# Fitting a minibinder to a bacterial Activator of Hsp90 ATPase homologue

How do you hold a surface that is both oily and charged? Our site offered aromatic and aliphatic side chains beside loops rich in acids and bases. A binder here has to cover the former while repaying the latter for any water it displaces.

The target was a bacterial Activator of Hsp90 ATPase homologue 1/2-like C-terminal domain-containing protein. Every structure and every effect on binding that I describe came from computation, not experiment.

Here is the target: MANPTEGTHRMSIRRKMPAAREVVYEAWIDPQGIREWMCPGDVTSAEAVLDVRVGGSYRIVMKGKERDHVHTGVYQVVEPNAKLVFTWTQEGNDVTTLVTVEFLAHGNESELVLTHERFTKPDVAKRYESGWGTIAEKLSSYLVHRGRHVVPAQSQPK

And here is the 89-residue starting minibinder: MSLEDFDEFVRELRERFATAADRVRYLRRRVAAYRRQYKRPEVRAQFGEIERILASGDGEAVLERALALLRELVQYINENIPEPPFSDQ

This is the structural model for those sequences.
Amino acid sequence: MANPTEGTHRMSIRRKMPAAREVVYEAWIDPQGIREWMCPGDVTSAEAVLDVRVGGSYRIVMKGKERDHVHTGVYQVVEPNAKLVFTWTQEGNDVTTLVTVEFLAHGNESELVLTHERFTKPDVAKRYESGWGTIAEKLSSYLVHRGRHVVPAQSQPK
Amino acid sequence: MSLEDFDEFVRELRERFATAADRVRYLRRRVAAYRRQYKRPEVRAQFGEIERILASGDGEAVLERALALLRELVQYINENIPEPPFSDQ
Repeated sequence: MANPTEGTHRMSIRRKMPAAREVVYEAWIDPQGIREWMCPGDVTSAEAVLDVRVGGSYRIVMKGKERDHVHTGVYQVVEPNAKLVFTWTQEGNDVTTLVTVEFLAHGNESELVLTHERFTKPDVAKRYESGWGTIAEKLSSYLVHRGRHVVPAQSQPK
Repeated sequence: MSLEDFDEFVRELRERFATAADRVRYLRRRVAAYRRQYKRPEVRAQFGEIERILASGDGEAVLERALALLRELVQYINENIPEPPFSDQ
């Protein structure tokens, strides 16, 4: 039987971003920006403290209407402008998952590829896919309003 | 968390820890963490009561009482508070 504390389920999303990968990468390591865009569901603010280096820790408090959601983890890979890998644990829970974010160049734009793995339950992985999808849309909107290169936003992949 | 997921949590708790004392200690830590996350006063108060029970001893009777109340609270939360997308079990 599988170990109930080590998961085998995963999700992945792939989204075009309306900014060069350097700009998208910077948004992922900037607590001020994260406050605005890393907000799934009823979350209105994501308060982040980040130590962006291999072995560095982070803590993100997603402020919801009914409850706050606290996520912590450790950076395992930090490749500037290209890739982040970090663990992901919800406070109060023993299950540690793994997030990989890749920033792929596409001309003056980029593609964000996010994989989240080691979920112990498939319905949780599906919820995260929905949540990361929402976050990716908010990131895209954030980049349009803050960037110098505007991409028409009337249709974005989910 | 569904009641089925709660029942699975209880089963895993009993399998993972050999003694009631260890189960009480672990459950107390989990309950305290969840109490800090919820904003509704009645939910926080019910987590607080469960914490007081878990602080009162470390035997099977304490564990069973705390788990019974926690089960009722999980049901209340399911019926009254929407599940957010990033909820882990």

In the starting model, the binder's first two helices and the following loop met the target's loops around Glu66 and Asp94. The binder's tail set Phe86 in a pocket that included the target's Met62, Trp88, Tyr128, Trp132 and Ile135. Each step made substitutions in the binder and was compared with the running best.

## The first helix and the central loop

We began with Asp5Glu and Arg16Phe, both in the first helix. The variant's predicted affinity for the target decreased. Asp5 had formed a salt bridge with the target's Lys121, and Arg16 with its Asp94. Phenylalanine cannot pair with a carboxylate, which may have mattered, but the variant could not be placed reliably on the target, so its contacts could not tell us. The starting design remained the running best.

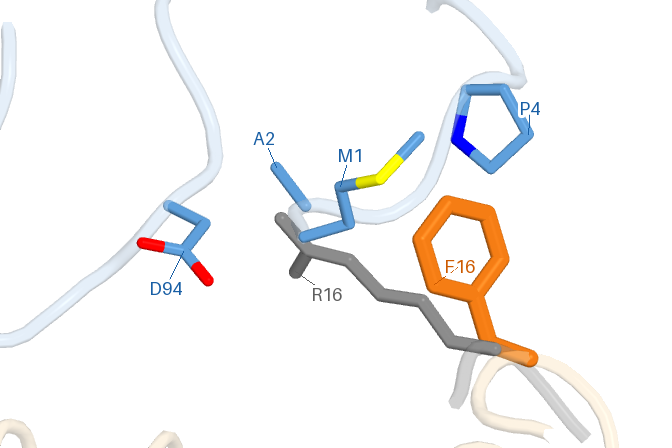
Arg16Phe with the target's Met1, Ala2, Pro4 and Asp94, showing the old side chain in gray, the new in orange and target residues in blue. Dashes in these pictures mark polar contacts in a single prediction; the text counts only contacts that most of the models share.

Next came Tyr38Trp, in the loop after the second helix, and Pro84Ala, in the tail. The pair seemed, in the model, to enhance affinity. Tyr38 had leaned on the target's Arg67 and hydrogen-bonded to it. Tryptophan gave up that bond but lay across both Glu66 and Arg67, whose carbon stems plausibly suit a broad ring. Pro84 had rested on the target's His69, whereas alanine only grazed His69 and Arg127. Some contacts elsewhere lapsed, including the binder's Asp5 salt bridge. Neither substitution could take sole credit, and both were carried forward.

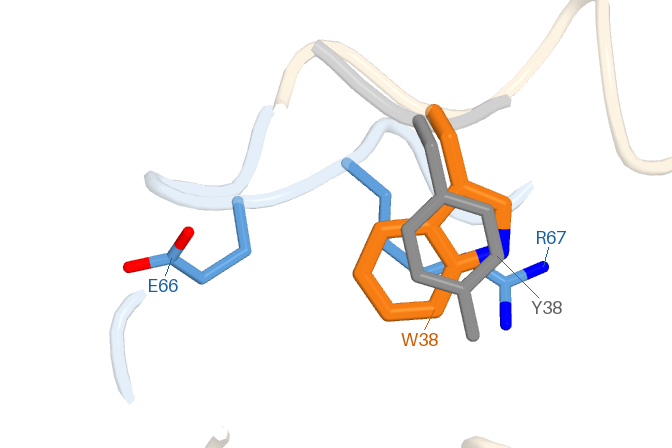
Tyr38Trp beside the target's Glu66 and Arg67.

## Around the target's Asp94

Then came Tyr26Lys alone, in the second helix. This mutant was predicted to bind the target less avidly than the running best. The tyrosine had lain against the target's Asp94 and hydrogen-bonded to it. Lysine made a salt bridge instead, and the binder's Arg30 also paired with Asp94. Why would that not help? Exposed charges are already well served by water, and I would infer that the ring's snug fit was worth more. Tyrosine stayed.

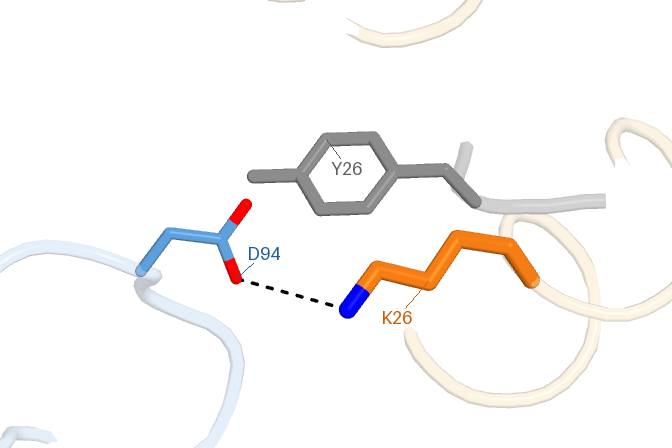
Tyr26Lys beside the target's Asp94.

The following step combined Tyr26Lys with Glu42Asp, in the third helix. What these did to predicted binding was weaken it severely. Lys26 again traded the tyrosine's contacts for a salt bridge with the target's Asp94, while position 42 had no lasting contact in either form. The binder regained its Asp5 bridge but lost the one from Arg40 to the target's Glu66. Perhaps the shorter acid unsettled the nearby loop. Neither substitution was kept.

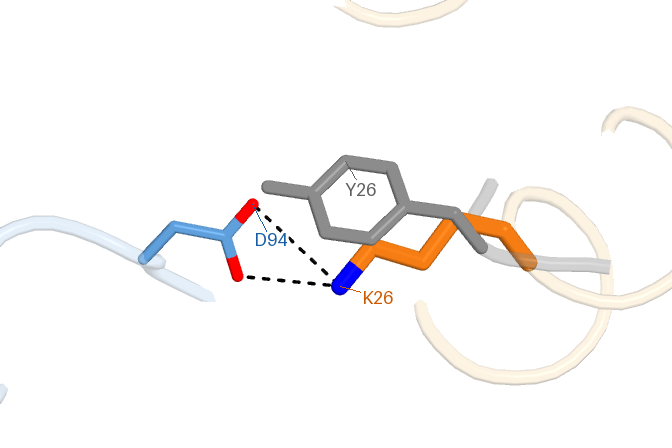
Tyr26Lys, from the variant with Glu42Asp, beside the target's Asp94.

Tyr26Lys was then paired with Glu12Leu, in the first helix. This variant's computed affinity fell. Lysine once more bridged to the target's Asp94, and neither glutamate nor leucine at position 12 engaged the target. Losing the tyrosine could have accounted for the result, and the pair was set aside.

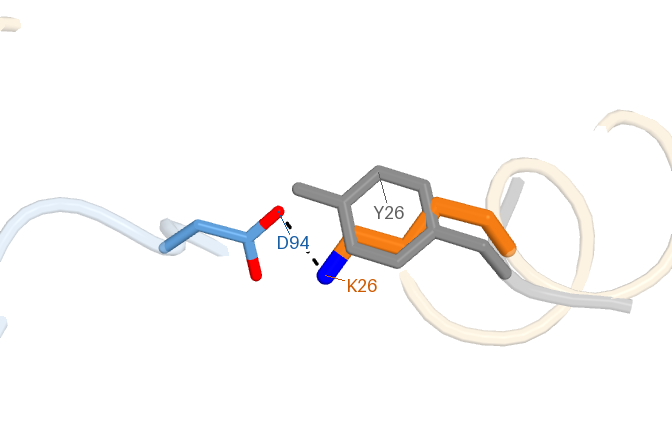
Tyr26Lys, from the variant with Glu12Leu, beside the target's Asp94.

Another step joined Tyr26Lys to Arg40Asn, in the central loop. Together they appeared to diminish the modelled affinity. This time Lys26 found no steady partner, and the binder's Arg16 also let go of the target's Asp94. Asn40 replaced arginine's salt bridge to the target's Glu66 with hydrogen bonds, including one between backbones. The neglect of Asp94 offered a plausible explanation, though the two substitutions were not separated. The running best stood.

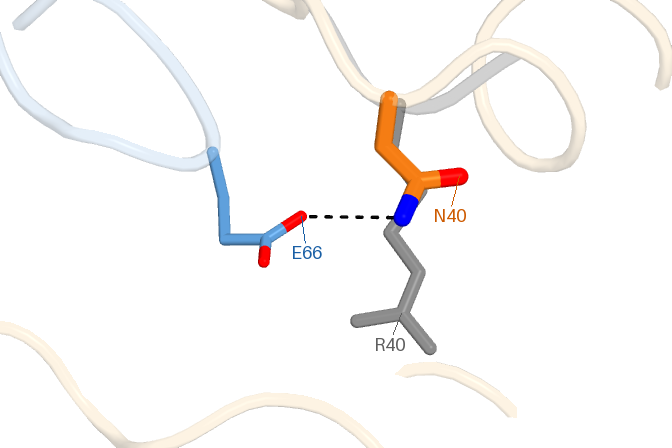
Arg40Asn beside the target's Glu66.

## The second helix and the target's Arg127

We moved to Arg30Asn, in the second helix, with Glu83Asp, in the tail. The mutant was expected to hold the target less tightly than the running best. Asn30 preserved arginine's hydrogen bond to the backbone of the target's Gly92 and nestled against that residue. Glu83 had lain along the target's Arg127 and formed a salt bridge with it; aspartate, one carbon shorter, did neither. Lost reach was a possible cause, though Asn30 may have contributed. Both were dropped.

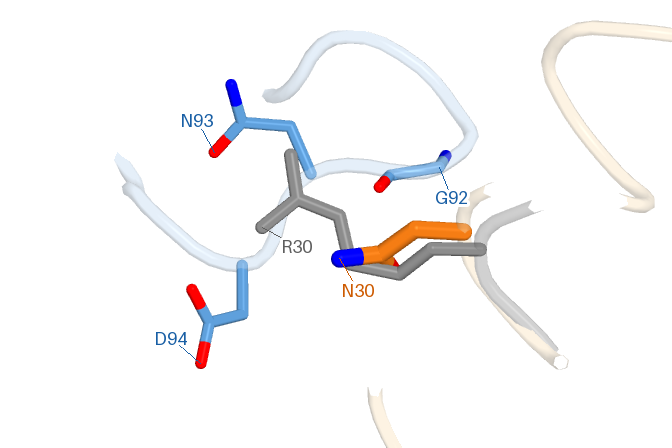
Arg30Asn with the target's Gly92, Asn93 and Asp94.

Arg35His followed, alone, in the second helix. Its predicted effect on binding was to strengthen it. Neither arginine nor histidine kept in touch with the target, so contacts did not explain this. A smaller, mostly neutral side chain may have helped the neighbouring loop settle, but that is conjecture. His35 joined the running best.

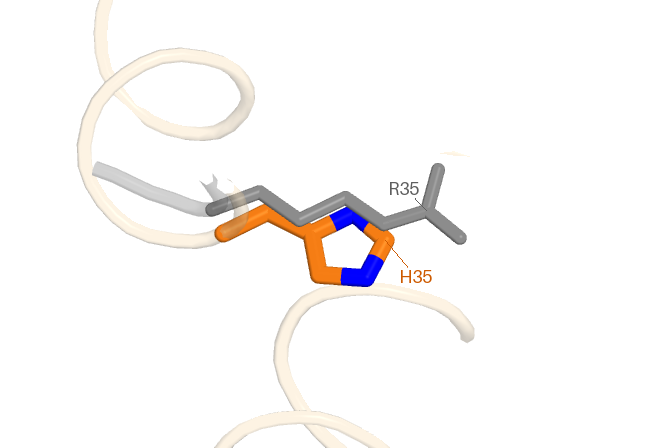
Arg35His, with no target residue close enough to be drawn.

Next were Glu51Leu, in the third helix, and Glu83Lys, in the tail. The variant's predicted affinity was essentially maintained. Position 51 stood clear of the target before and after. Lys83 still lay along the target's Arg127, but put a positive charge where a salt bridge had been. Since the variant with short Asp83 had fared worse, length may have mattered more than charge here. Alternatively, Leu51 may have offset a penalty. The running best was unchanged.

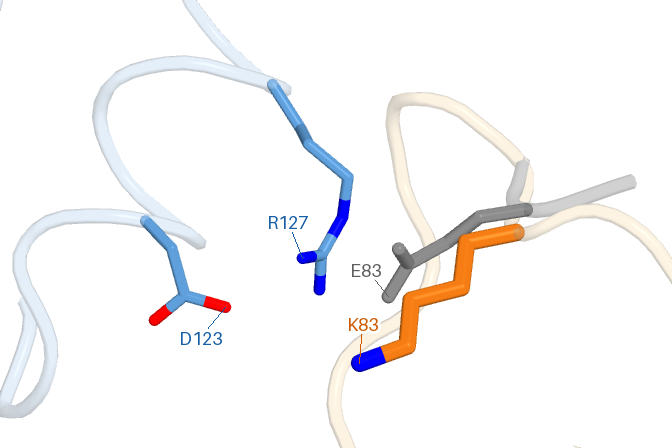
Glu83Lys with the target's Asp123 and Arg127.

## The tail, the central loop and the helices behind them

Ile81Pro and Asp88Phe both altered the tail. In the calculation, they seemed to reduce affinity. Ile81 had touched the target's Glu66, and proline did not. Asp88 had made a backbone hydrogen bond to the target's Gln90, whereas Phe88 entered the pocket, among Met62, Trp88, Tyr128, Gly131, Trp132 and Ile135.

But that was where the binder's Phe86 had sat, and the pose shifted. Phe86 now met the target's Val43, and the binder's Glu83 left Arg127 for Lys65. A second aromatic ring apparently competed for an occupied site, although the proline could also have redirected the tail. Neither was retained.

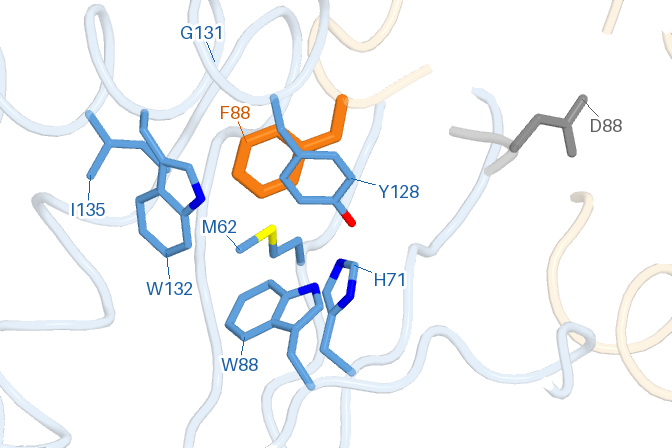
Asp88Phe with the target's Met62, His71, Trp88, Tyr128, Trp132 and Ile135, the old binder laid onto the new pose.

Arg40Asn returned, now with Leu70Ala in the fourth helix. This mutant should, by prediction, bind the target much as the running best did. Asn40 again exchanged the salt bridge to the target's Glu66 for hydrogen bonds, and position 70 stayed out of contact. The binder's Arg36 gained a bridge to the target's Glu91, and its Gln37 met Val70. A neutral polar residue thus looked tolerable at position 40, at least in this company. We stayed with the running best.

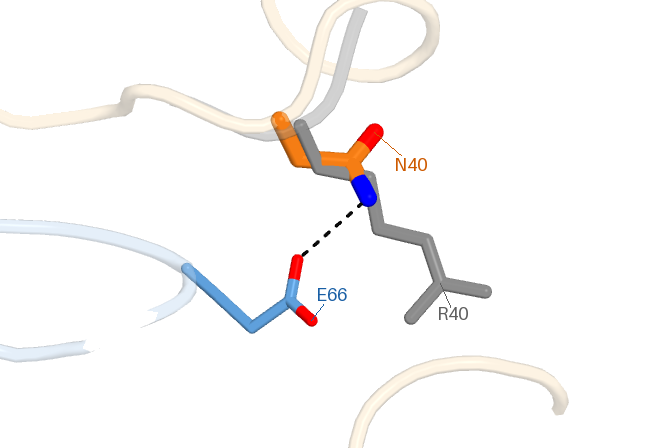
Arg40Asn, from the variant with Leu70Ala, beside the target's Glu66.

Phe47Tyr and Glu51Leu came together in the third helix. What they did to computed binding was strengthen it. Neither position held on to the target, before or after, so the contacts offered no explanation. An added hydroxyl and a leucine in place of an acid might have steadied the binder's own fold. With neither tested alone, the credit went to the pair, and both entered the running best.

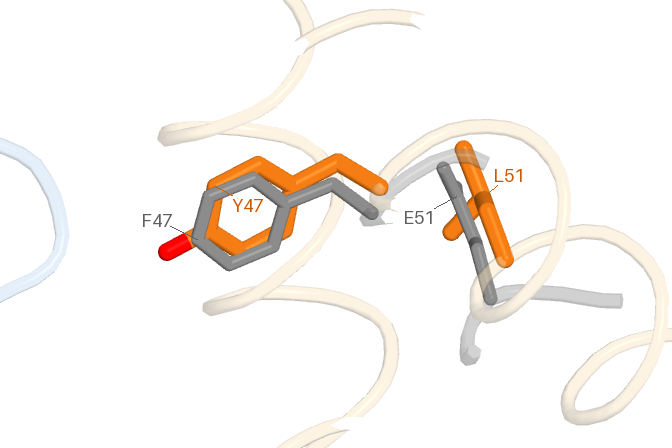
Phe47Tyr and Glu51Leu, with no target residue near enough to be drawn.

Then came Ile81Met, alone, in the tail. The variant's expected affinity declined. Both side chains rested against the target's Glu66, so the contacts did not account for the difference. Branched isoleucine may have positioned the tail better than either flexible methionine or the earlier proline. Ile81 stayed.

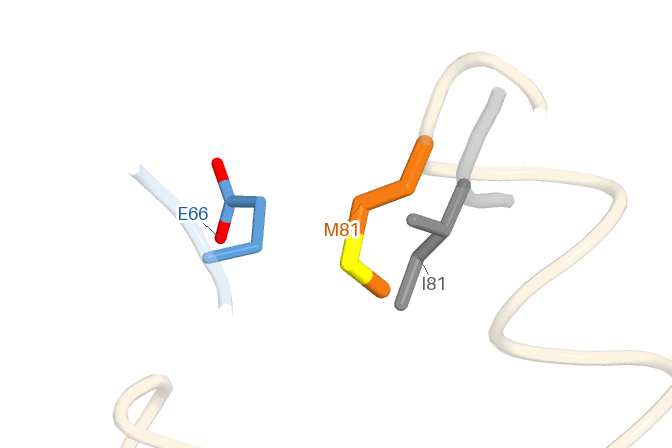
Ile81Met beside the target's Glu66.

Arg40Asn was next combined with Ser87Trp, in the tail. The combination seemed to lower the predicted affinity. Asn40 kept the backbone bond to the target's Glu66, with a hydrogen bond replacing the salt bridge. Ser87 had hydrogen-bonded to the target's Arg127; tryptophan instead pressed against Pro40, Met62, His71, Tyr128 and Ile135. Meanwhile the binder's Phe86 lost touch with the target's His71 and Trp88, and its Glu83 no longer lay along Arg127. Since Asn40 had been tolerated once, I suspect crowding in the pocket. Both were discarded.

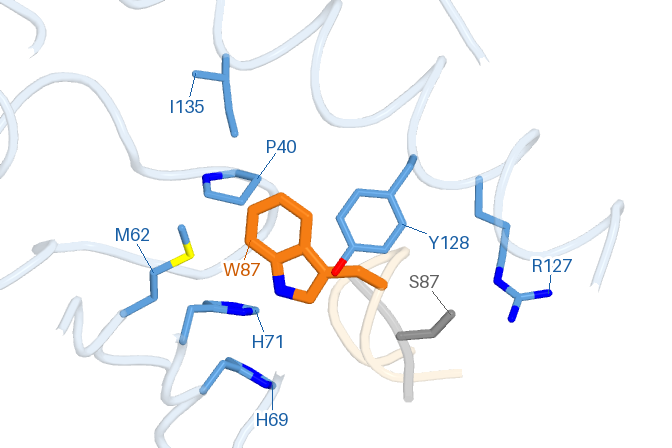
Ser87Trp with the target's Pro40, Met62, His69, His71, Arg127, Tyr128 and Ile135.

## The second helix's contact face

Tyr26Pro and Gln37Phe both fell in the second helix. The mutant was predicted to bind far less avidly than the running best. Proline lost the tyrosine's contact with the target's Asp94 and, lacking an amide hydrogen, may have distorted the helix. Phe37 kept the backbone bond to the target's Asp68 and touched Val70 and Glu91, but forfeited glutamine's hydrogen bonds to Arg67 and the Glu91 backbone. The binder's Arg16 bridge broke too, and its Arg30 and Ala33 no longer sat against the target's Gly92 and Glu91. Either substitution could have contributed, and neither was kept.

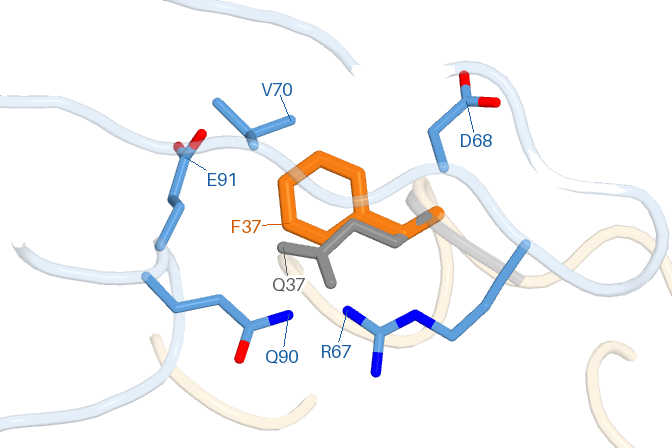
Gln37Phe with the target's Arg67, Asp68, Val70, Gln90 and Glu91.

## What this target wants

The best design overall carried Arg35His, Tyr38Trp, Phe47Tyr, Glu51Leu and Pro84Ala. It was predicted to bind far better than the starting design, with a confidently modelled interface.

Its sequence was: MSLEDFDEFVRELRERFATAADRVRYLRRRVAAYHRQWKRPEVRAQYGEILRILASGDGEAVLERALALLRELVQYINENIPEAPFSDQ

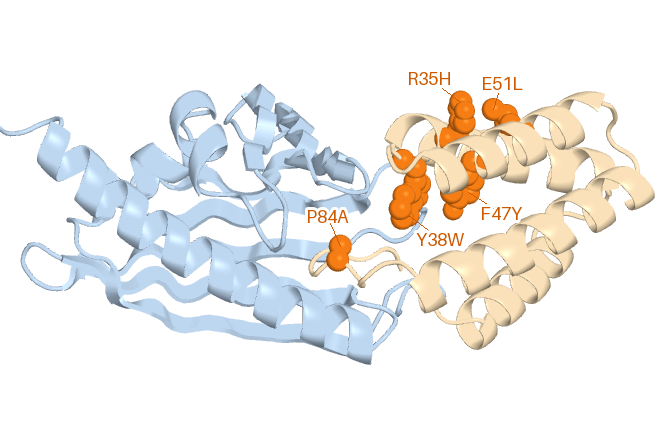
The whole final complex, target in pale blue and binder in pale orange, with side chains that differ from the start as orange spheres.

The predictions favored a single aromatic anchor, the binder's Phe86, in the pocket, with small or polar neighbours. Ser87 and Asp88 hydrogen-bonded to the target's Arg127 and Gln90, and Gln89 to its Thr120. They also favored branched Ile81 against the target's Glu66, and a long side chain at position 83 along its Arg127.

At the target's Glu66 to Asp68, the favored arrangement was the binder's broad Trp38 amid hydrogen bonds and salt bridges from Gln37, Lys39 and Arg40. At the target's Asp94, it was the binder's Tyr26 ring and positive Arg16, with Arg30 bonding to nearby Gly92. Outside the contact surface, the predictions preferred His35 and the pairing of Tyr47 with Leu51.

What they advised against was lysine at position 26, methionine at position 81 and, judging from paired substitutions, proline at either position or a second large ring beside Phe86.